# Nanobody substitutions at the surface of TusB

The binder covers a patch of helices and loops on the archaeal sulfurtransferase TusB. Aromatic and aliphatic side chains lie here beside exposed backbone at the end of a helix, with charged residues nearby. The binder is a nanobody, and numbering runs sequentially along each chain rather than by an antibody scheme.

Target sequence: MPKSAFIILKSPQELDPTHTMKRFADSKDASAILLEDGVYQALVDGPSRKLKESAHEVLVSKEDLEARGFGPSDLKAGSAVEYADIVDCIMERTERTITV

Starting binder sequence: QVQLVESGGGLVRPGGSLRLSCAASGSTFSDLSFGWYRQAPGKQRELVARITRGDLTFYADSVKGRFTISRDNAKNAVYLQMNSLKPEDTAVYYCNAIDRARGYERYWGQGTQVTVSS

Modelled complex:
Amino acid sequence: MPKSAFIILKSPQELDPTHTMKRFADSKDASAILLEDGVYQALVDGPSRKLKESAHEVLVSKEDLEARGFGPSDLKAGSAVEYADIVDCIMERTERTITV
Amino acid sequence: QVQLVESGGGLVRPGGSLRLSCAASGSTFSDLSFGWYRQAPGKQRELVARITRGDLTFYADSVKGRFTISRDNAKNAVYLQMNSLKPEDTAVYYCNAIDRARGYERYWGQGTQVTVSS
Repeated sequence: MPKSAFIILKSPQELDPTHTMKRFADSKDASAILLEDGVYQALVDGPSRKLKESAHEVLVSKEDLEARGFGPSDLKAGSAVEYADIVDCIMERTERTITV
Repeated sequence: QVQLVESGGGLVRPGGSLRLSCAASGSTFSDLSFGWYRQAPGKQRELVARITRGDLTFYADSVKGRFTISRDNAKNAVYLQMNSLKPEDTAVYYCNAIDRARGYERYWGQGTQVTVSS
């Protein structure tokens, strides 16, 4: 399966993105990119565990995380990254991008 | 501008309980997310609990299972129920609001002292 970046914009109250992720990629081929309210997926135990099982990397927008009152040390999954790191993932490490 | 007023702090023995309140005014309450932060002497301010506009909650590991954040939209108030208090919980507790409708502007209350001592 092609290496896929999944852009996740919705909170765990709105969406479980791992259903779509598993449909289109094995975990070794999946990169999760959390933007906007999608950053909440990495701040709660259950959703965070599902993401770690469904993707080999989880990139969390540092800007969106901090705008919501959290910092990198609050993450239960993934790493807080700059937009440049997200662009690198999309343009250099993956072959397609799917918005969930 | 959002104004936040905390109350409910005080002196309590270990194992006791306190309920902090934060009254919010000056904006549409439902547009706000809220948090409680605390700062002990000589330490950096740390996140204790946070609640989103949609009632999703987050807790620091040190308070999980003992503290409960809640909001009451009818009363324009946010609460922190603190149970099984420990001396390590001694700090000034600050209410925080973030207004998503106004570019994620941040507002802080004055703080309320919580002291847990024998």

Every structure and outcome here comes from prediction, with nothing measured experimentally.

At the start, the binder's CDR2 loop lies over target Pro12, Gln13, Tyr40, Leu43 and Phe70, while CDR3 gathers around target Arg68. Framework residues Asp61 and Lys64 form salt bridges with target Lys76 and Asp45, respectively. All substitutions are in the binder, and each candidate is built from and compared with the running best.

## Candidate 1: Arg100→His

Arg100 in CDR3 forms a salt bridge with target Asp37 but sits near the positive target Arg68. With histidine here, the binder is predicted to bind more strongly.

His100 only grazes target Tyr40 and Arg68. Relief of repulsion may outweigh the lost salt bridge in this sequence context. The substitution carries forward.

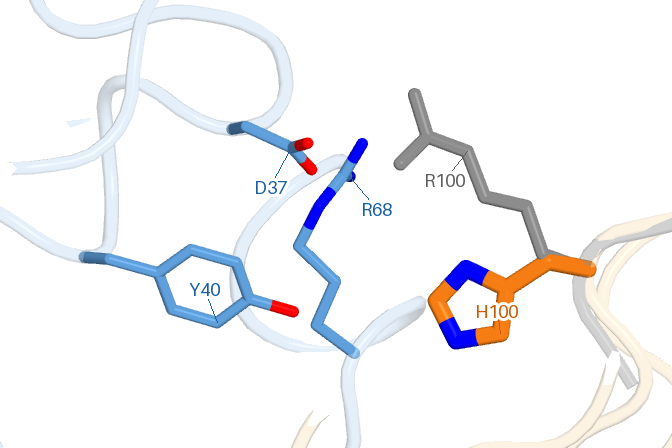
Arg100→His beside target Asp37, Tyr40 and Arg68, with the old side chain gray, the new one orange and target residues blue. Throughout, dashed lines are the polar contacts of just the one model drawn; only those that persist from model to model count as bonds in the text.

## Candidate 2: Ile98→Val and Arg106→Lys

In CDR3, Ile98 rests against target Arg68, and Arg106 hydrogen-bonds to the backbone of target Glu66. The predicted effect of the pair is a far looser hold.

No reliable binding pose emerges. Both side chains get shorter, but this candidate cannot separate their effects, and the running best stands.

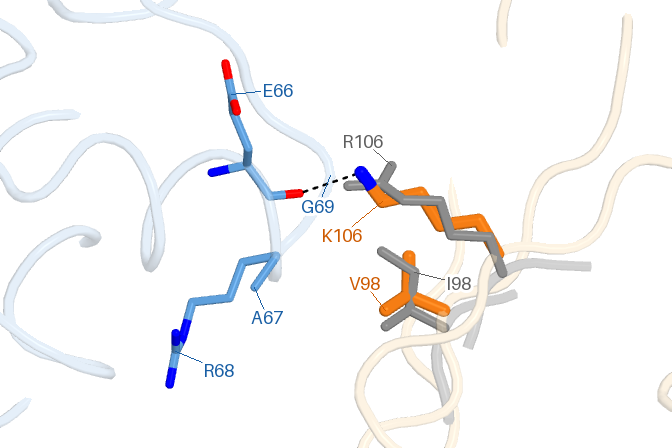
Ile98→Val and Arg106→Lys near target Glu66, Ala67, Arg68 and Gly69.

## Candidate 3: Phe58→Leu

Phe58 in CDR2 nestles among target Tyr40, Leu43, Val44 and Phe70. For leucine, computed binding is much lower.

The binder's placement becomes uncertain. Leucine is also hydrophobic, so shape probably matters in this patch. Phe58 stays.

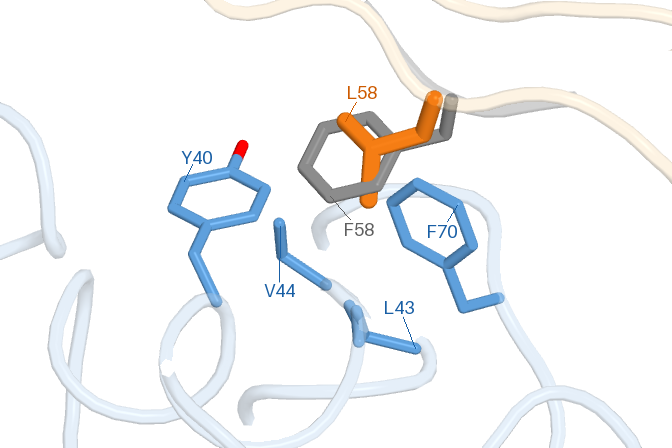
Phe58→Leu among target Tyr40, Leu43, Val44 and Phe70.

## Candidate 4: Arg106→Lys

Arg106, which bonds to the backbone of target Glu66, now changes alone. The substitution leaves predicted binding about the same.

Lys106 makes the same hydrogen bond, so either positive donor seems to serve. This points to Ile98→Val as the likely liability in candidate 2. The running best keeps Arg106.

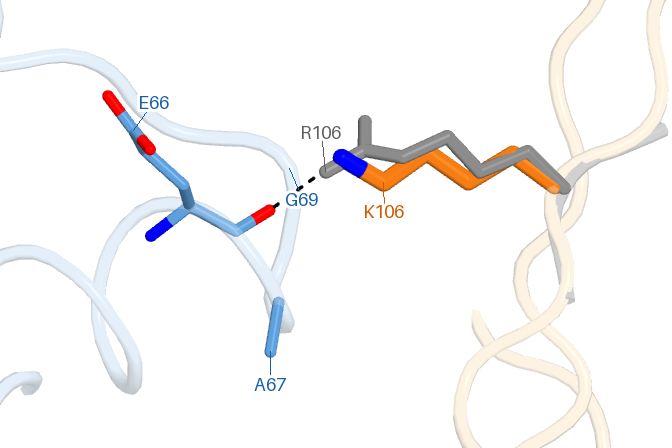
Arg106→Lys near target Glu66, Ala67 and Gly69.

## Candidate 5: Arg53→Glu and Arg106→Lys

Arg53 in CDR2 brushes target Asp37, while Arg106 bonds to the backbone of target Glu66. With both substitutions, the binder is expected to bind more strongly.

Lys106 keeps the bond, and Glu53 has no persistent contact with the target. Elsewhere, binder Leu47 meets target Asp74, and binder Asp61 approaches the like-charged target Asp45. Since Arg106→Lys alone is neutral, the gain probably comes from Glu53, though its contacts do not explain why. Both substitutions carry forward.

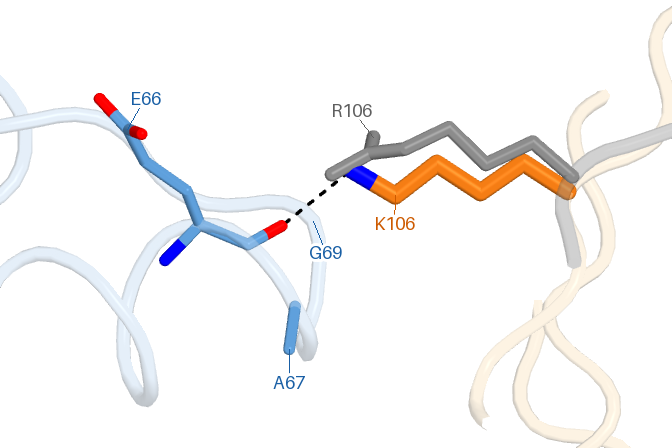
Arg106→Lys beside target Glu66, Ala67 and Gly69.

## Candidate 6: Phe58→Val and His100→Val

Phe58 occupies the target's hydrophobic patch, and His100 lightly touches target Tyr40 and Arg68. With valine at both sites, the modelled hold is far looser.

The complex has no dependable arrangement. Valine may be too small for the patch, but either substitution could be responsible. Neither is kept.

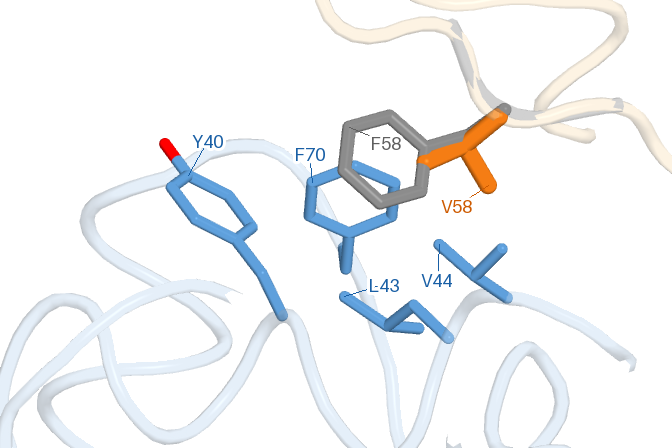
Phe58→Val, laid onto the earlier design's pose, with target Tyr40, Leu43, Val44 and Phe70.

## Candidate 7: Thr52→Ser and Ile98→Asp

Thr52 in CDR2 leans on target Tyr40, and Ile98 on target Arg68. For this pair, predicted binding is much lower.

No trustworthy pose shows whether Asp98 could pair with the arginine. Both substitutions remove nonpolar surface, a plausible shared cost, and both are dropped.

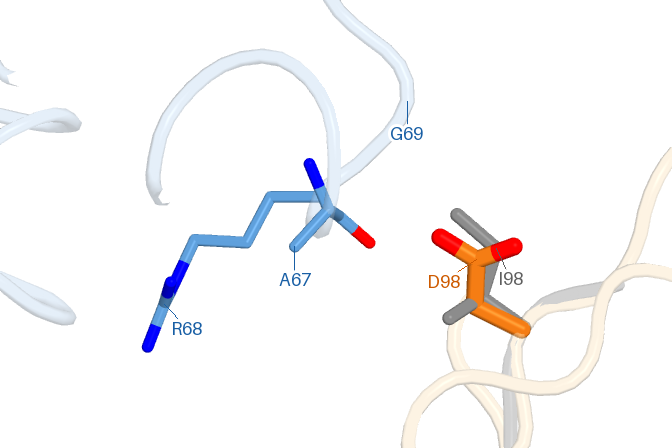
Ile98→Asp, overlaid on the earlier design's pose, with target Ala67, Arg68 and Gly69.

## Candidate 8: Arg50→Trp and Tyr104→Val

Arg50 in CDR2 hydrogen-bonds to the backbone of target Arg68 and lies against target Gly69 and Phe70. Tyr104 in CDR3 contacts target Ala67 and Arg68, hydrogen-bonding to the latter. Replacing both greatly weakens predicted binding.

The new contacts cannot be read with confidence. Losing hydrogen bonds around target Arg68 is a reasonable explanation, with neither substitution isolated. The running best is unchanged.

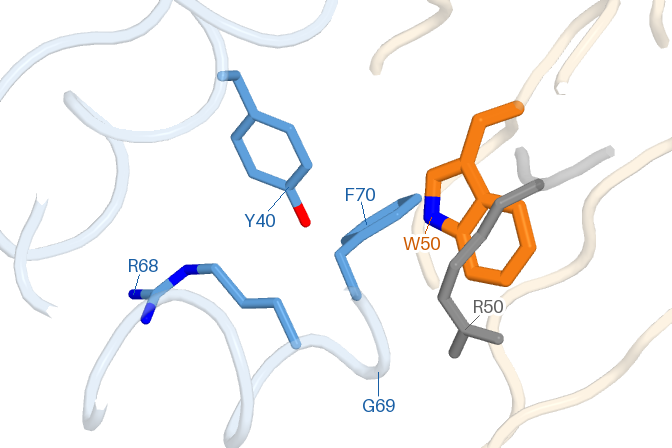
Arg50→Trp near target Tyr40, Arg68, Gly69 and Phe70.

## Candidate 9: Ile98→Leu

Ile98 sits against target Arg68. With its isomer leucine, the binder is predicted to bind far less strongly.

Leu98 still contacts that arginine, but binder Lys106 loses its bond to the backbone of target Glu66. The different branching may nudge CDR3 out of position. Ile98 stays.

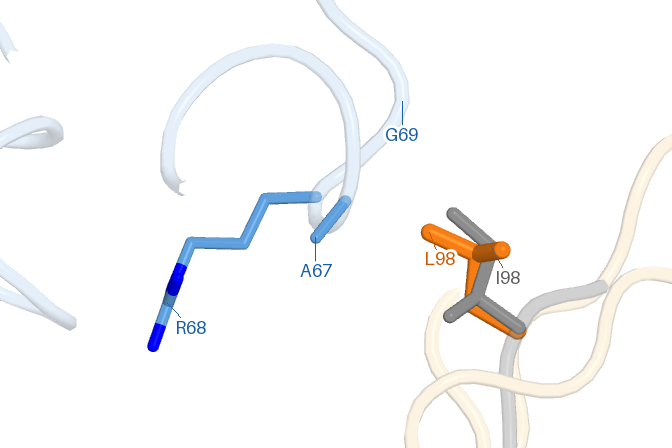
Ile98→Leu beside target Ala67, Arg68 and Gly69.

## Candidate 10: Ile98→Gly

This substitution removes the side chain with which Ile98 meets target Arg68. The computed effect is a much looser hold.

No convincing pose remains. Lost packing and a more flexible loop could both contribute, and glycine is not kept.

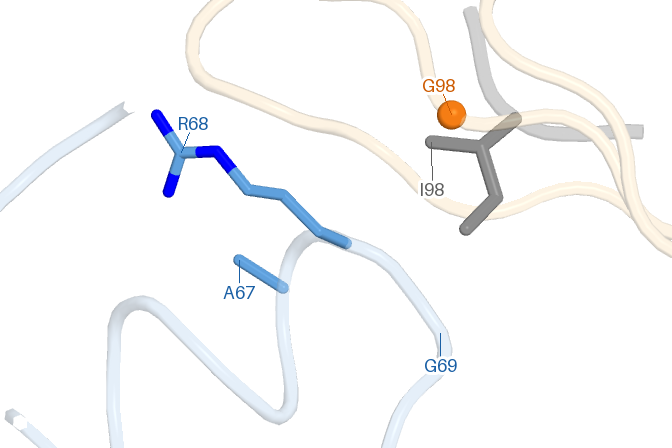
Ile98→Gly beside target Ala67, Arg68 and Gly69.

## Candidate 11: Leu56→Arg and Phe58→Met

Leu56 in CDR2 touches target Pro12, Gln13 and Tyr40, next to the hydrophobic patch under Phe58. For these substitutions, modelled binding is far lower.

The binding geometry is unresolved. A charge in a largely nonpolar site or a flexible chain in place of a ring might each disrupt packing. Both are dropped.

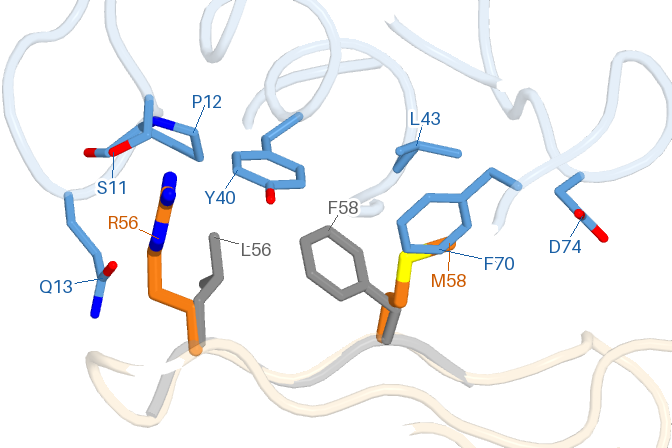
Leu56→Arg and Phe58→Met, laid onto the earlier design's pose, with target residues including Pro12, Gln13, Tyr40, Leu43 and Phe70.

## Candidate 12: Phe58→Tyr and Tyr104→Trp

Phe58 meets the hydrophobic patch, while Tyr104 covers target Ala67 and bonds to target Arg68. Enlarging both aromatics sharply weakens predicted binding.

The binder has no well-defined placement. Crowding at either site is possible, as is a cost from losing the Tyr104 hydroxyl. The running best stands.

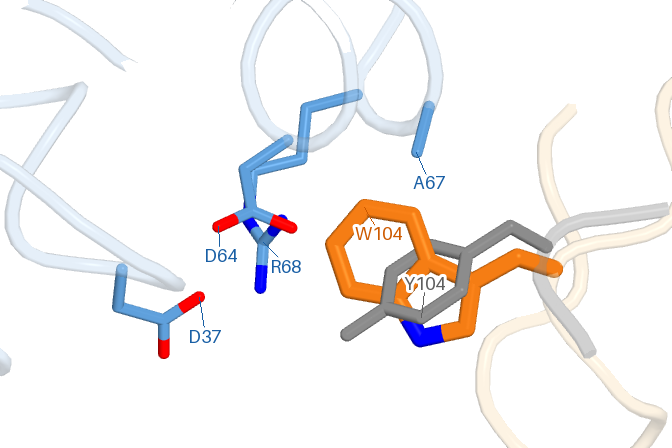
Tyr104→Trp, overlaid on the earlier design's pose, with target Asp37, Asp64, Ala67 and Arg68.

## Candidate 13: Ile98→Glu and Tyr104→Phe

Ile98 and Tyr104 both press against target Arg68, and the tyrosine also hydrogen-bonds to it. With this pair, the binder is expected to bind much less strongly.

No reliable pose is found. An opposite charge near the arginine apparently does not make up for altered packing and a missing hydroxyl, though the effects are inseparable. Neither substitution is kept.

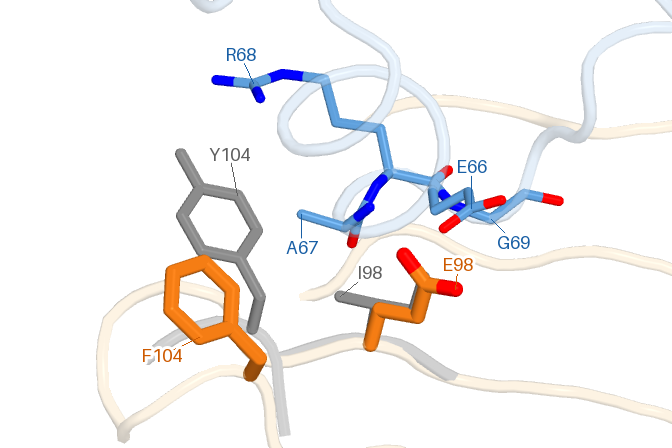
Ile98→Glu and Tyr104→Phe, laid onto the earlier design's pose, with target Glu66, Ala67, Arg68 and Gly69.

## Candidate 14: Asp55→Glu and His100→Arg

Asp55 in CDR2 skims target Gln13, and His100 skims target Tyr40 and Arg68. The predicted effect of changing both is a tighter hold.

Glu55 still only brushes target Gln13. Arg100 regains its salt bridge with target Asp37, along with its closeness to target Arg68. Binder Leu47 leaves target Asp74, and binder Asp61 draws away from target Asp45.

Given candidate 1, the value of arginine may depend on context, perhaps because position 53 is now acidic. Glu55 could also supply the gain, as neither substitution is isolated. Both carry forward.

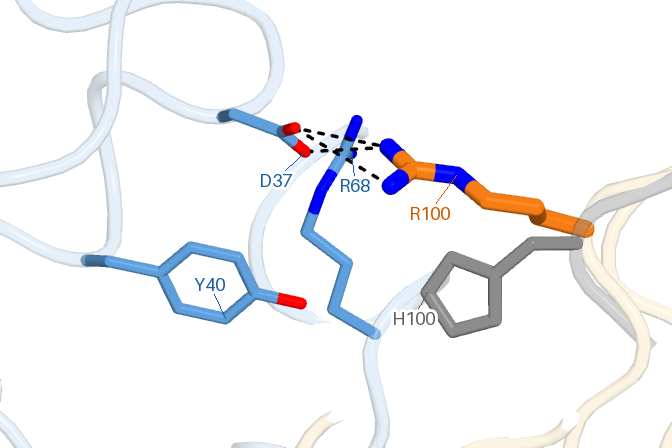
His100→Arg beside target Asp37, Tyr40 and Arg68.

## Candidate 15: Leu56→Ser and Phe58→Ile

Leu56 now contacts target Pro12, Gln13, Tyr40 and Val44, and Phe58 contacts target Tyr40, Leu43, Val44 and Phe70. For this pair, computed binding is much lower.

The pose is too uncertain to interpret. Shrinking both side chains may leave too little nonpolar cover over target Tyr40. The pair is dropped.

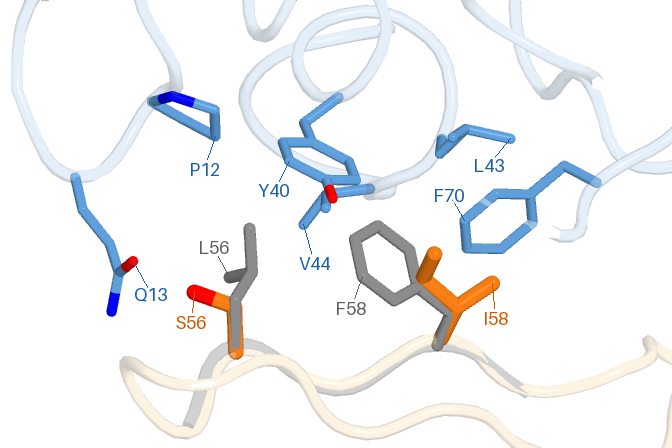
Leu56→Ser and Phe58→Ile, overlaid on the earlier design's pose, with target Pro12, Gln13, Tyr40, Leu43, Val44 and Phe70.

## Candidate 16: Phe58→Ile

Phe58, on the same hydrophobic patch, changes while Leu56 stays in place. The substitution strengthens predicted binding.

Ile58 contacts target Tyr40, Leu43 and Phe70, but not Val44. Binder Leu47 regains target Asp74, and the backbone of binder Tyr59 hydrogen-bonds to target Lys76. Binder Asp61 again nears target Asp45, and binder Arg50 loses contact with target Gly69.

Isoleucine's particular shape may let this strand settle closer in a way that leucine, tried on an earlier sequence, does not. The result also implicates Leu56→Ser in candidate 15. Ile58 is kept.

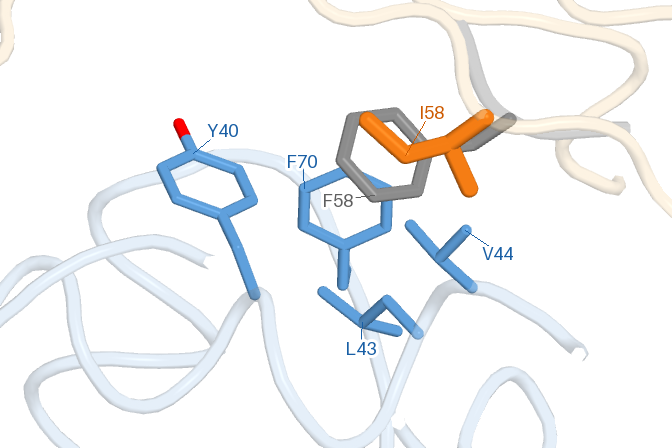
Phe58→Ile among target Tyr40, Leu43, Val44 and Phe70.

## The resulting design

Candidate 16 is the overall best, with far stronger predicted binding than the start and a confidently modelled interface. It carries Arg53→Glu, Asp55→Glu, Phe58→Ile and Arg106→Lys, with position 100 back at arginine.

Final binder sequence: QVQLVESGGGLVRPGGSLRLSCAASGSTFSDLSFGWYRQAPGKQRELVARITEGELTIYADSVKGRFTISRDNAKNAVYLQMNSLKPEDTAVYYCNAIDRARGYEKYWGQGTQVTVSS

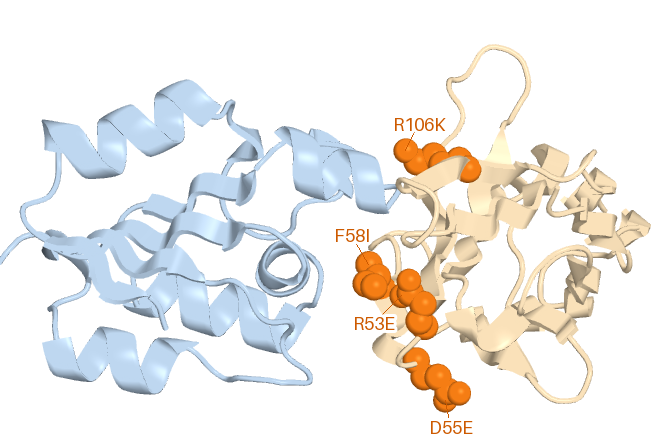
The whole final complex, with the target pale blue, the binder pale orange and side chains that differ from the start as orange spheres.

## What this target wants from a binder

Over the hydrophobic surface around target Tyr40 and Phe70, the predictions favor nonpolar side chains of specific shape: leucine at binder position 56 and isoleucine, ahead of phenylalanine, at 58. Against target Arg68 they favor Ile98, and every candidate replacing it fares far worse. Binder Arg50, Thr52 and Tyr104 also seem worth keeping for their hydrogen bonds or packing, though they change only in paired substitutions.

Among charged binder positions, the predictions accept lysine or arginine at 106 as a donor to the backbone of target Glu66, and favor glutamate over arginine at 53. With Glu53 present, they favor Glu55 together with Arg100, which bridges to target Asp37.

The predictions argue against shrinking or charging position 98, putting a small polar residue at 56, and treating leucine and isoleucine as interchangeable at 58 or 98.